Interviewer: The design is a nanobody against an HPt domain-containing protein from Flavihumibacter.

The target, possibly one domain of that protein: MPVMKTETFDFSAVFDSAYLLEVHDNDLNAIAEIFMTAHEQIINEIHLSKPFAERGDAESLRQRFHRIKPLWGFSGLHYWQQHVQVFEDFCCRKPDRENLKESYHRLIQQMEIGLNLLEMESNRLKNHLH

The starting nanobody: EVQLVESGGGLVEAGGSLRLSCVASGLTLDDAIMAWFRQVPGQEREFVSHILWRDGTTYYADSVKGRFTISRDNAKNAMYLQMNELKPDDTAVYYCAAVDLSPRGVTLFPGEIFWGQGTQVTVSS

How does it sit?

Designer: It lies across the target's helices and reaches a nearby loop. Counting sequentially along each chain, without antibody numbering, Ile33 in CDR1 meets the target's Trp80, Ile113 and Leu117. CDR2 covers target Asn116, Leu117, Glu119 and Met120, while CDR3 spreads from target Val14 and Tyr79 to Phe90. Framework residues add contacts between target Gln109 and Asn116. All structures and outcomes here are computed predictions, not laboratory measurements.

Interviewer: Take Val106Ser in the binder's CDR3. The valine only grazes target Gln82 and Val86.

Designer: The swap is predicted to improve binding, so this variant becomes the template, the design that further swaps build on. Serine makes no lasting target contact, so the contacts don't explain the gain.

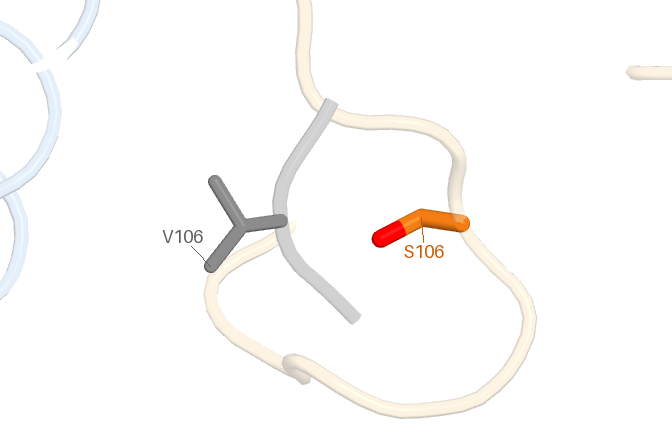
Val106Ser, with the old binder laid onto the new pose, the old side chain gray and the new orange; target residues, blue in close-ups, are too distant to appear. Here and below, any dashes link polar atoms that lie close in one sampled model; the description keeps to bonds found in a majority of the models.

Interviewer: What about His50Ile in CDR2? The histidine rests against target Asn116 and Leu117.

Designer: The modelled interface is about as good as before, and the template keeps histidine. Isoleucine meets target Ile113 and Leu117, while neighbouring contacts come and go. The changes may cancel out.

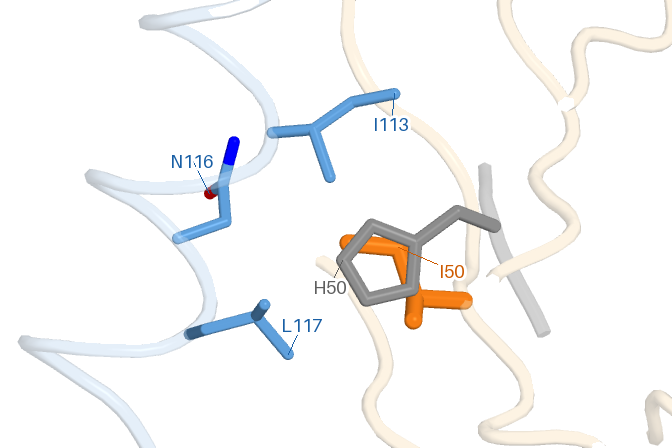
His50Ile beside target Ile113, Asn116 and Leu117.

Interviewer: In this template, binder Ile33 touches target Trp80 and Ile113. How does Ile33Leu fare?

Designer: It brings a large predicted loss. Leucine contacts target Ile113 and Leu117 but leaves Trp80, and binder Leu52 and Trp115 lose contacts too. The two side chains are equal in size and both hydrophobic, so where they branch probably matters.

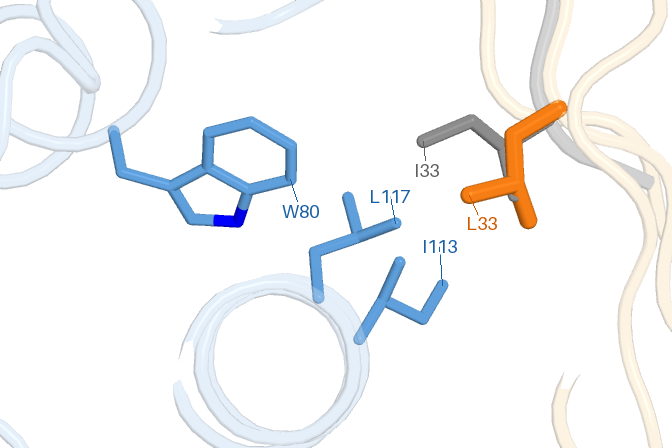
Ile33Leu with target Trp80, Ile113 and Leu117.

Interviewer: And Phe109His, in CDR3? The phenylalanine just brushes target His83 and Val86.

Designer: The modelled interface deteriorates sharply. Histidine finds no steady partner, and the binder's adjacent Pro110 comes away from target Val86, Phe87 and Phe90. The phenyl ring may support the loop shape that positions that proline.

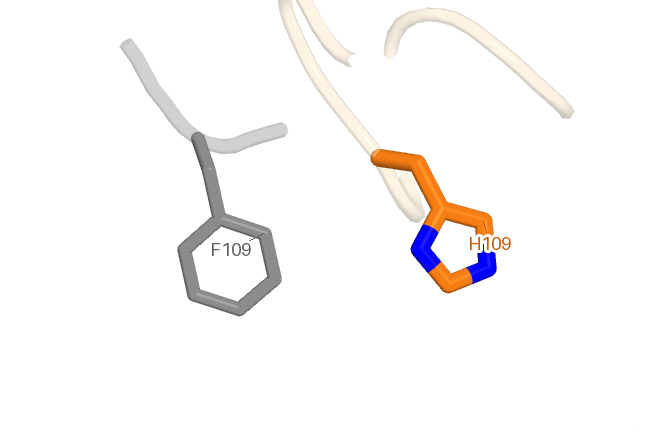
Phe109His, with the old binder laid onto the new pose and no target residue near enough to draw.

Interviewer: Ala35Pro/Tyr59Arg changes CDR1 and CDR2. The alanine lightly touches target Ile113; the tyrosine lies against target Asn116 and Met120 and hydrogen-bonds to Glu119.

Designer: The predicted effect is strongly negative, and the nanobody can't be placed with confidence. Proline could distort its strand, or arginine could be a poor substitute for the ring's flat surface. I can't separate the two.

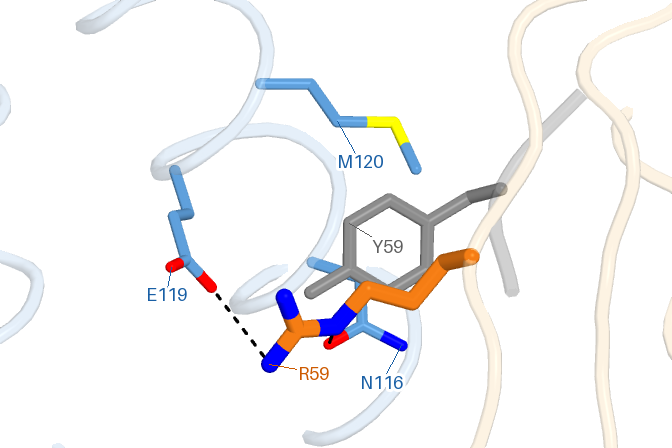
Tyr59Arg with target Asn116, Glu119 and Met120.

Interviewer: What does Val99Gln do? That CDR3 valine sits against target Tyr79.

Designer: It is predicted to impair binding severely, leaving no reliable pose to inspect. A longer, polar side chain is plausibly ill suited to a spot where a compact hydrocarbon meets an aromatic ring.

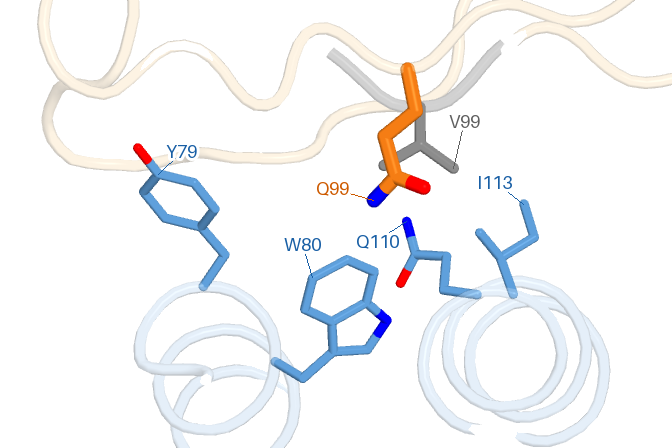
Val99Gln with target Tyr79, Trp80, Gln110 and Ile113.

Interviewer: Consider Leu52Phe/Gly111Pro. The CDR2 leucine contacts target Val14 and Leu117, and the CDR3 glycine skims target His83, Arg106, Leu107 and Gln110.

Designer: That's a predicted loss. Phenylalanine meets target Ala13 and Val14, and proline presses on target His83, Leu107 and Gln110. Binder Asp55 gains hydrogen bonds, but binder Phe37, Tyr59 and Pro110 each give up a hydrophobic contact. The new contacts may come at the expense of the wider fit, though this variant doesn't show which swap is responsible.

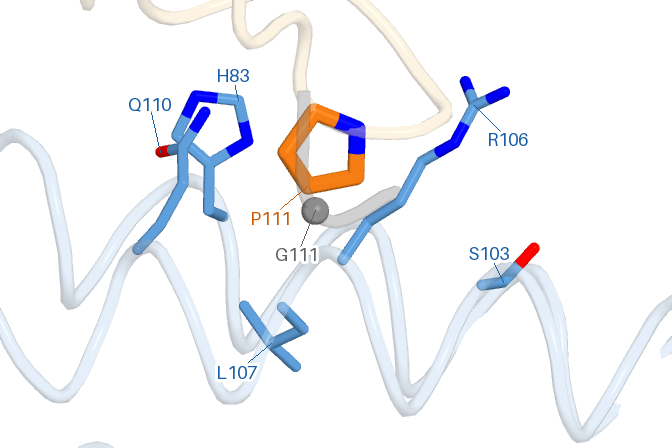
Gly111Pro among target His83, Arg106, Leu107 and Gln110.

Interviewer: In Asp55Glu/Thr107Ile, neither original residue, in CDR2 and CDR3 respectively, has a steady contact with the target.

Designer: The modelled interface improves, and both swaps join Val106Ser in the template. Glutamate hydrogen-bonds to target Ser12 and the backbone of Ala13. Isoleucine settles against target Gln82, His83 and Val86, although binder Pro110 loses target Phe90. Longer reach and added hydrophobic surface could each help, but neither can be credited alone.

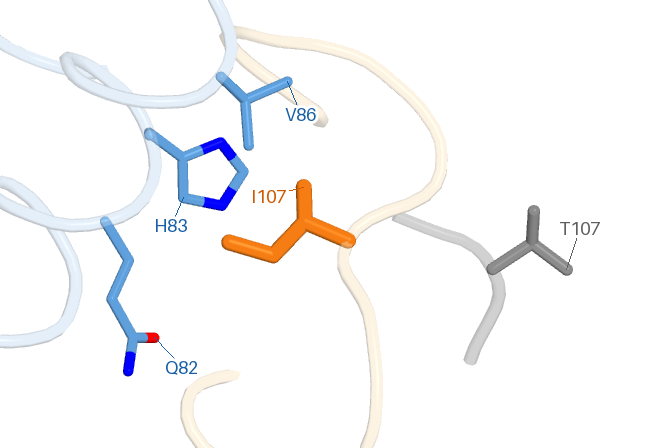
Thr107Ile with target Gln82, His83 and Val86, the old binder laid onto the new pose.

Interviewer: What about Ala35Ser, at the alanine that grazes target Ile113?

Designer: The predicted effect is negative. Serine makes the same faint contact, so the contacts offer no explanation. Its hydroxyl may lack a hydrogen-bond partner in nonpolar surroundings.

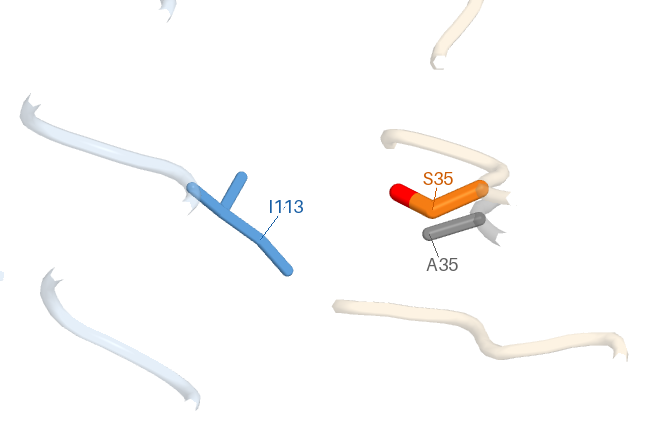
Ala35Ser beside target Ile113.

Interviewer: The binder's Glu112, in CDR3, makes a backbone hydrogen bond to target Gln110. What happens with Glu112His?

Designer: It is predicted to impair binding. The backbone bond survives, so the cause isn't evident in the contacts. Perhaps the negative charge matters, or glutamate helps shape the loop.

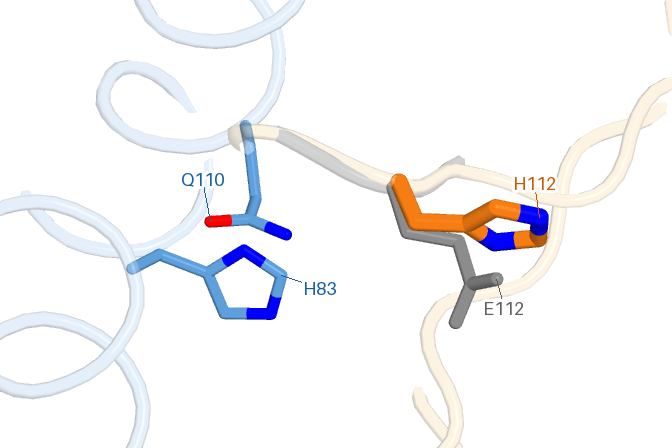
Glu112His with target His83 and Gln110.

Interviewer: Tyr59Leu/Pro110Leu replaces the tyrosine at target Asn116, Glu119 and Met120, and the CDR3 proline lying on target Val86 and Phe87.

Designer: The predicted loss is large, and no trustworthy pose emerges. Leucine can't supply the tyrosine's hydrogen bond, and removing proline may loosen CDR3. Either or both could be responsible.

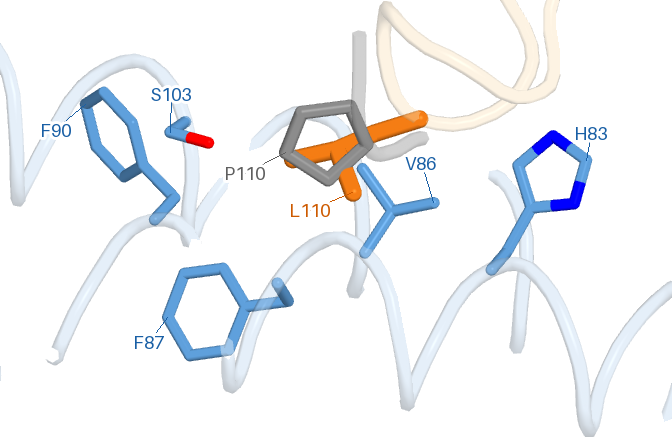
Pro110Leu with target His83, Val86, Phe87, Phe90 and Ser103.

Interviewer: And Pro110Asn alone, at that same spot on target Val86 and Phe87?

Designer: The modelled interface deteriorates badly. Asparagine leaves both residues and only brushes target His83. Binder Gly111 gains a backbone bond to target Tyr79, but binder Ile33 and Ile107 shed contacts. A polar amide probably suits this hydrophobic patch poorly, and the loop seems to shift.

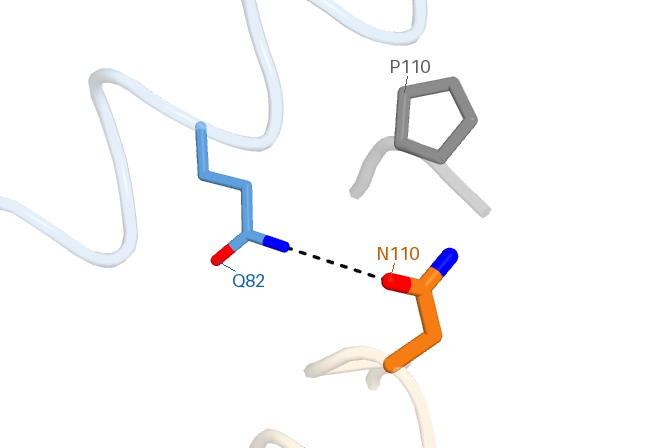
Pro110Asn near target Gln82, the old binder laid onto the new pose.

Interviewer: How about Leu101Tyr/Pro110Leu? Besides that proline, it changes the CDR3 leucine touching target Val14, Tyr79 and Trp80.

Designer: Together they have a negative predicted effect. The new leucine keeps target Val86 and Phe87 and adds Phe90 and Ser103, but the tyrosine misses target Trp80, and binder Ile107 loses target Val86. Those losses may outweigh the added reach, though neither swap is isolated.

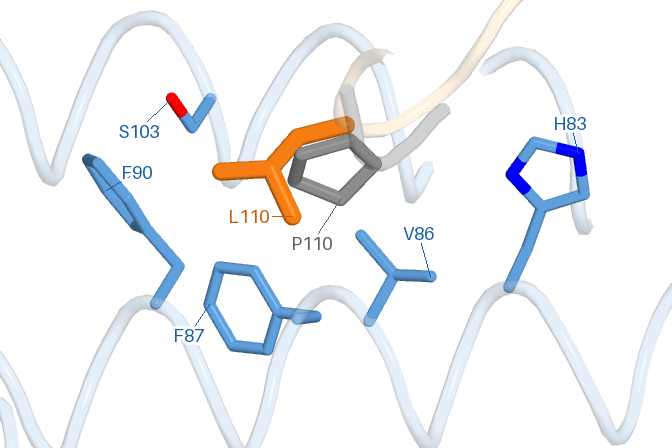
Pro110Leu with target His83, Val86, Phe87, Phe90 and Ser103.

Interviewer: Tyr59Val/Ile113Phe alters the tyrosine bonded to target Glu119, along with the binder's own Ile113, which lies in CDR3 against target Gln109 and Gln110.

Designer: The pair is predicted to impair binding. Valine still touches target Asn116 and Met120 but can't bond to Glu119. Phenylalanine keeps both glutamines and adds target Ile113, while binder Arg45 ends up near target Arg106. The missing bond and the repulsion between arginines are both plausible causes.

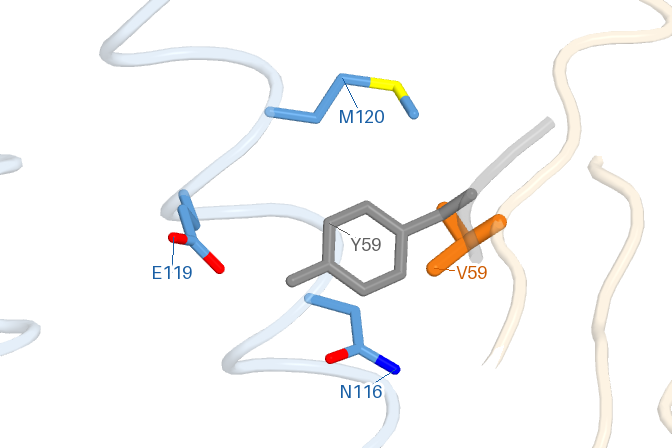
Tyr59Val with target Asn116, Glu119 and Met120.

Interviewer: What of Tyr59Gln/Phe109Tyr? It changes the same tyrosine, and a phenylalanine that in this template leans on target Arg106.

Designer: The modelled interface deteriorates. The new tyrosine stays on target Arg106. Glutamine touches target Asn116 and Met120, but hydrogen-bonds to the Asn116 backbone instead of Glu119. That may be a poor trade, although the added hydroxyl at binder position 109 could also contribute.

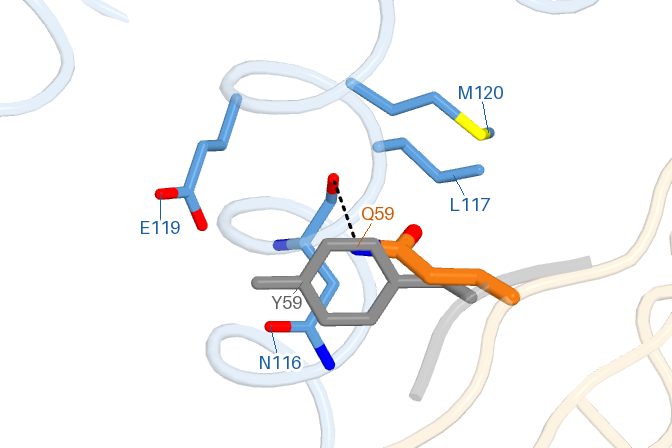
Tyr59Gln with target Asn116, Leu117, Glu119 and Met120.

Interviewer: And Leu52Phe by itself? The leucine contacts target Val14 and Leu117.

Designer: It gives a predicted gain and enters the template. The ring leaves target Leu117 and lies against Ala13 and Val14, where its broad face may fit the loop better. This points to Gly111Pro as the trouble in the earlier pair, although the template has changed in between.

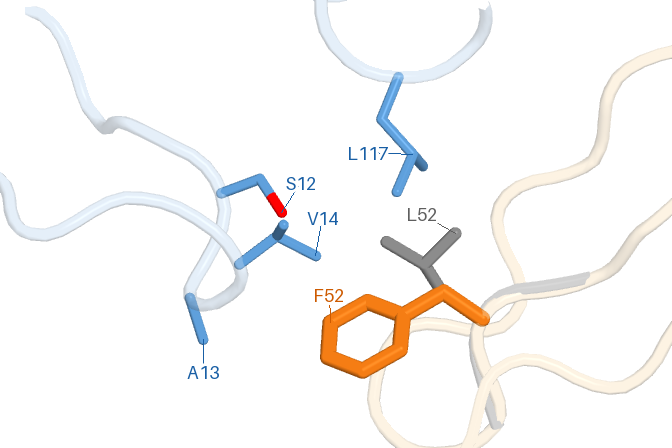
Leu52Phe with target Ser12, Ala13, Val14 and Leu117.

Interviewer: Binder Ile33 now touches target Trp80, Ile113 and Leu117. What does Ile33Phe do?

Designer: Its predicted effect is negative. The ring keeps target Ile113 and Leu117 and reaches Val14, but loses Trp80. Binder Val99 gains contacts, while binder Phe37 and Phe52 lose some. The extra bulk probably displaces the surrounding packing.

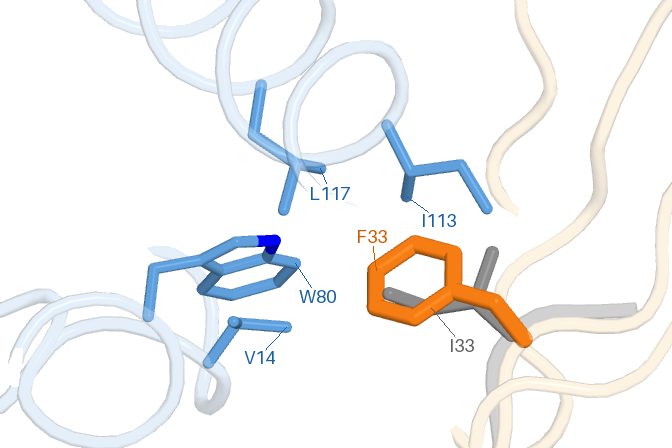
Ile33Phe with target Val14, Trp80, Ile113 and Leu117.

Interviewer: And Ile33Leu on this template, starting from those same isoleucine contacts?

Designer: It is predicted to impair binding greatly, and this time the pose is too uncertain to describe. Taken with the other swaps here, that suggests isoleucine's particular shape is what fits beside target Trp80.

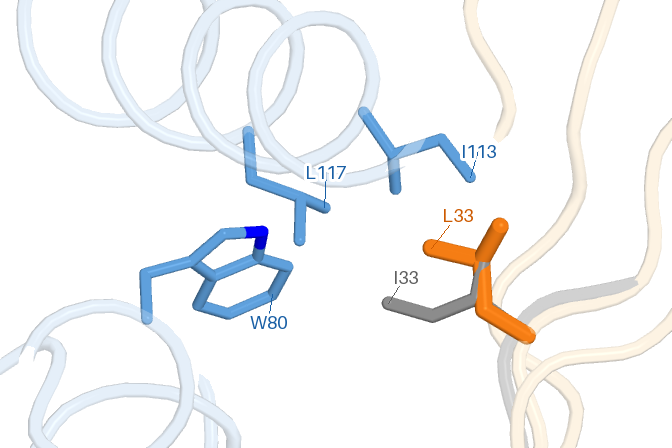
Ile33Leu with target Trp80, Ile113 and Leu117.

Interviewer: Which design comes out best overall?

Designer: The one carrying Leu52Phe/Asp55Glu/Val106Ser/Thr107Ile. It shows a large predicted gain over the start, and its interface is modelled with confidence.

Its sequence: EVQLVESGGGLVEAGGSLRLSCVASGLTLDDAIMAWFRQVPGQEREFVSHIFWREGTTYYADSVKGRFTISRDNAKNAMYLQMNELKPDDTAVYYCAAVDLSPRGSILFPGEIFWGQGTQVTVSS

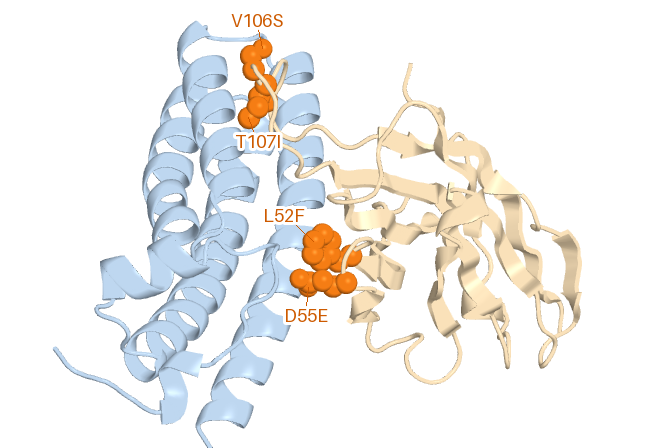
The whole final complex, with the target pale blue, the binder pale orange and the side chains that differ from the start as orange spheres.

Interviewer: So what does this target want from a binder?

Designer: The predictions favor a closely fitted hydrophobic centre. That means isoleucine at binder position 33 against target Trp80, Ile113 and Leu117, valine at 99 on target Tyr79, leucine at 101 reaching target Trp80, and proline at 110 on target Val86 and Phe87. Around it they favor keeping binder Ala35, Phe109 and Glu112. Binder Tyr59, bonded to target Glu119, and Gly111 also look worth keeping, though the evidence for them, as for Leu101, comes only from paired swaps.

At the edges, they favor phenylalanine at binder position 52 against the target's loop and serine at 106. Glutamate at 55, bonding to that loop, and isoleucine at 107, covering target Gln82, His83 and Val86, are favored as a pair. Binder position 50 accepts histidine or isoleucine.

They argue against polar replacements at binder positions 35, 99, 109 and 110, and against changing the branching or bulk at 33. New prolines are suspect too, as is any swap that gains local contacts while pulling established ones apart.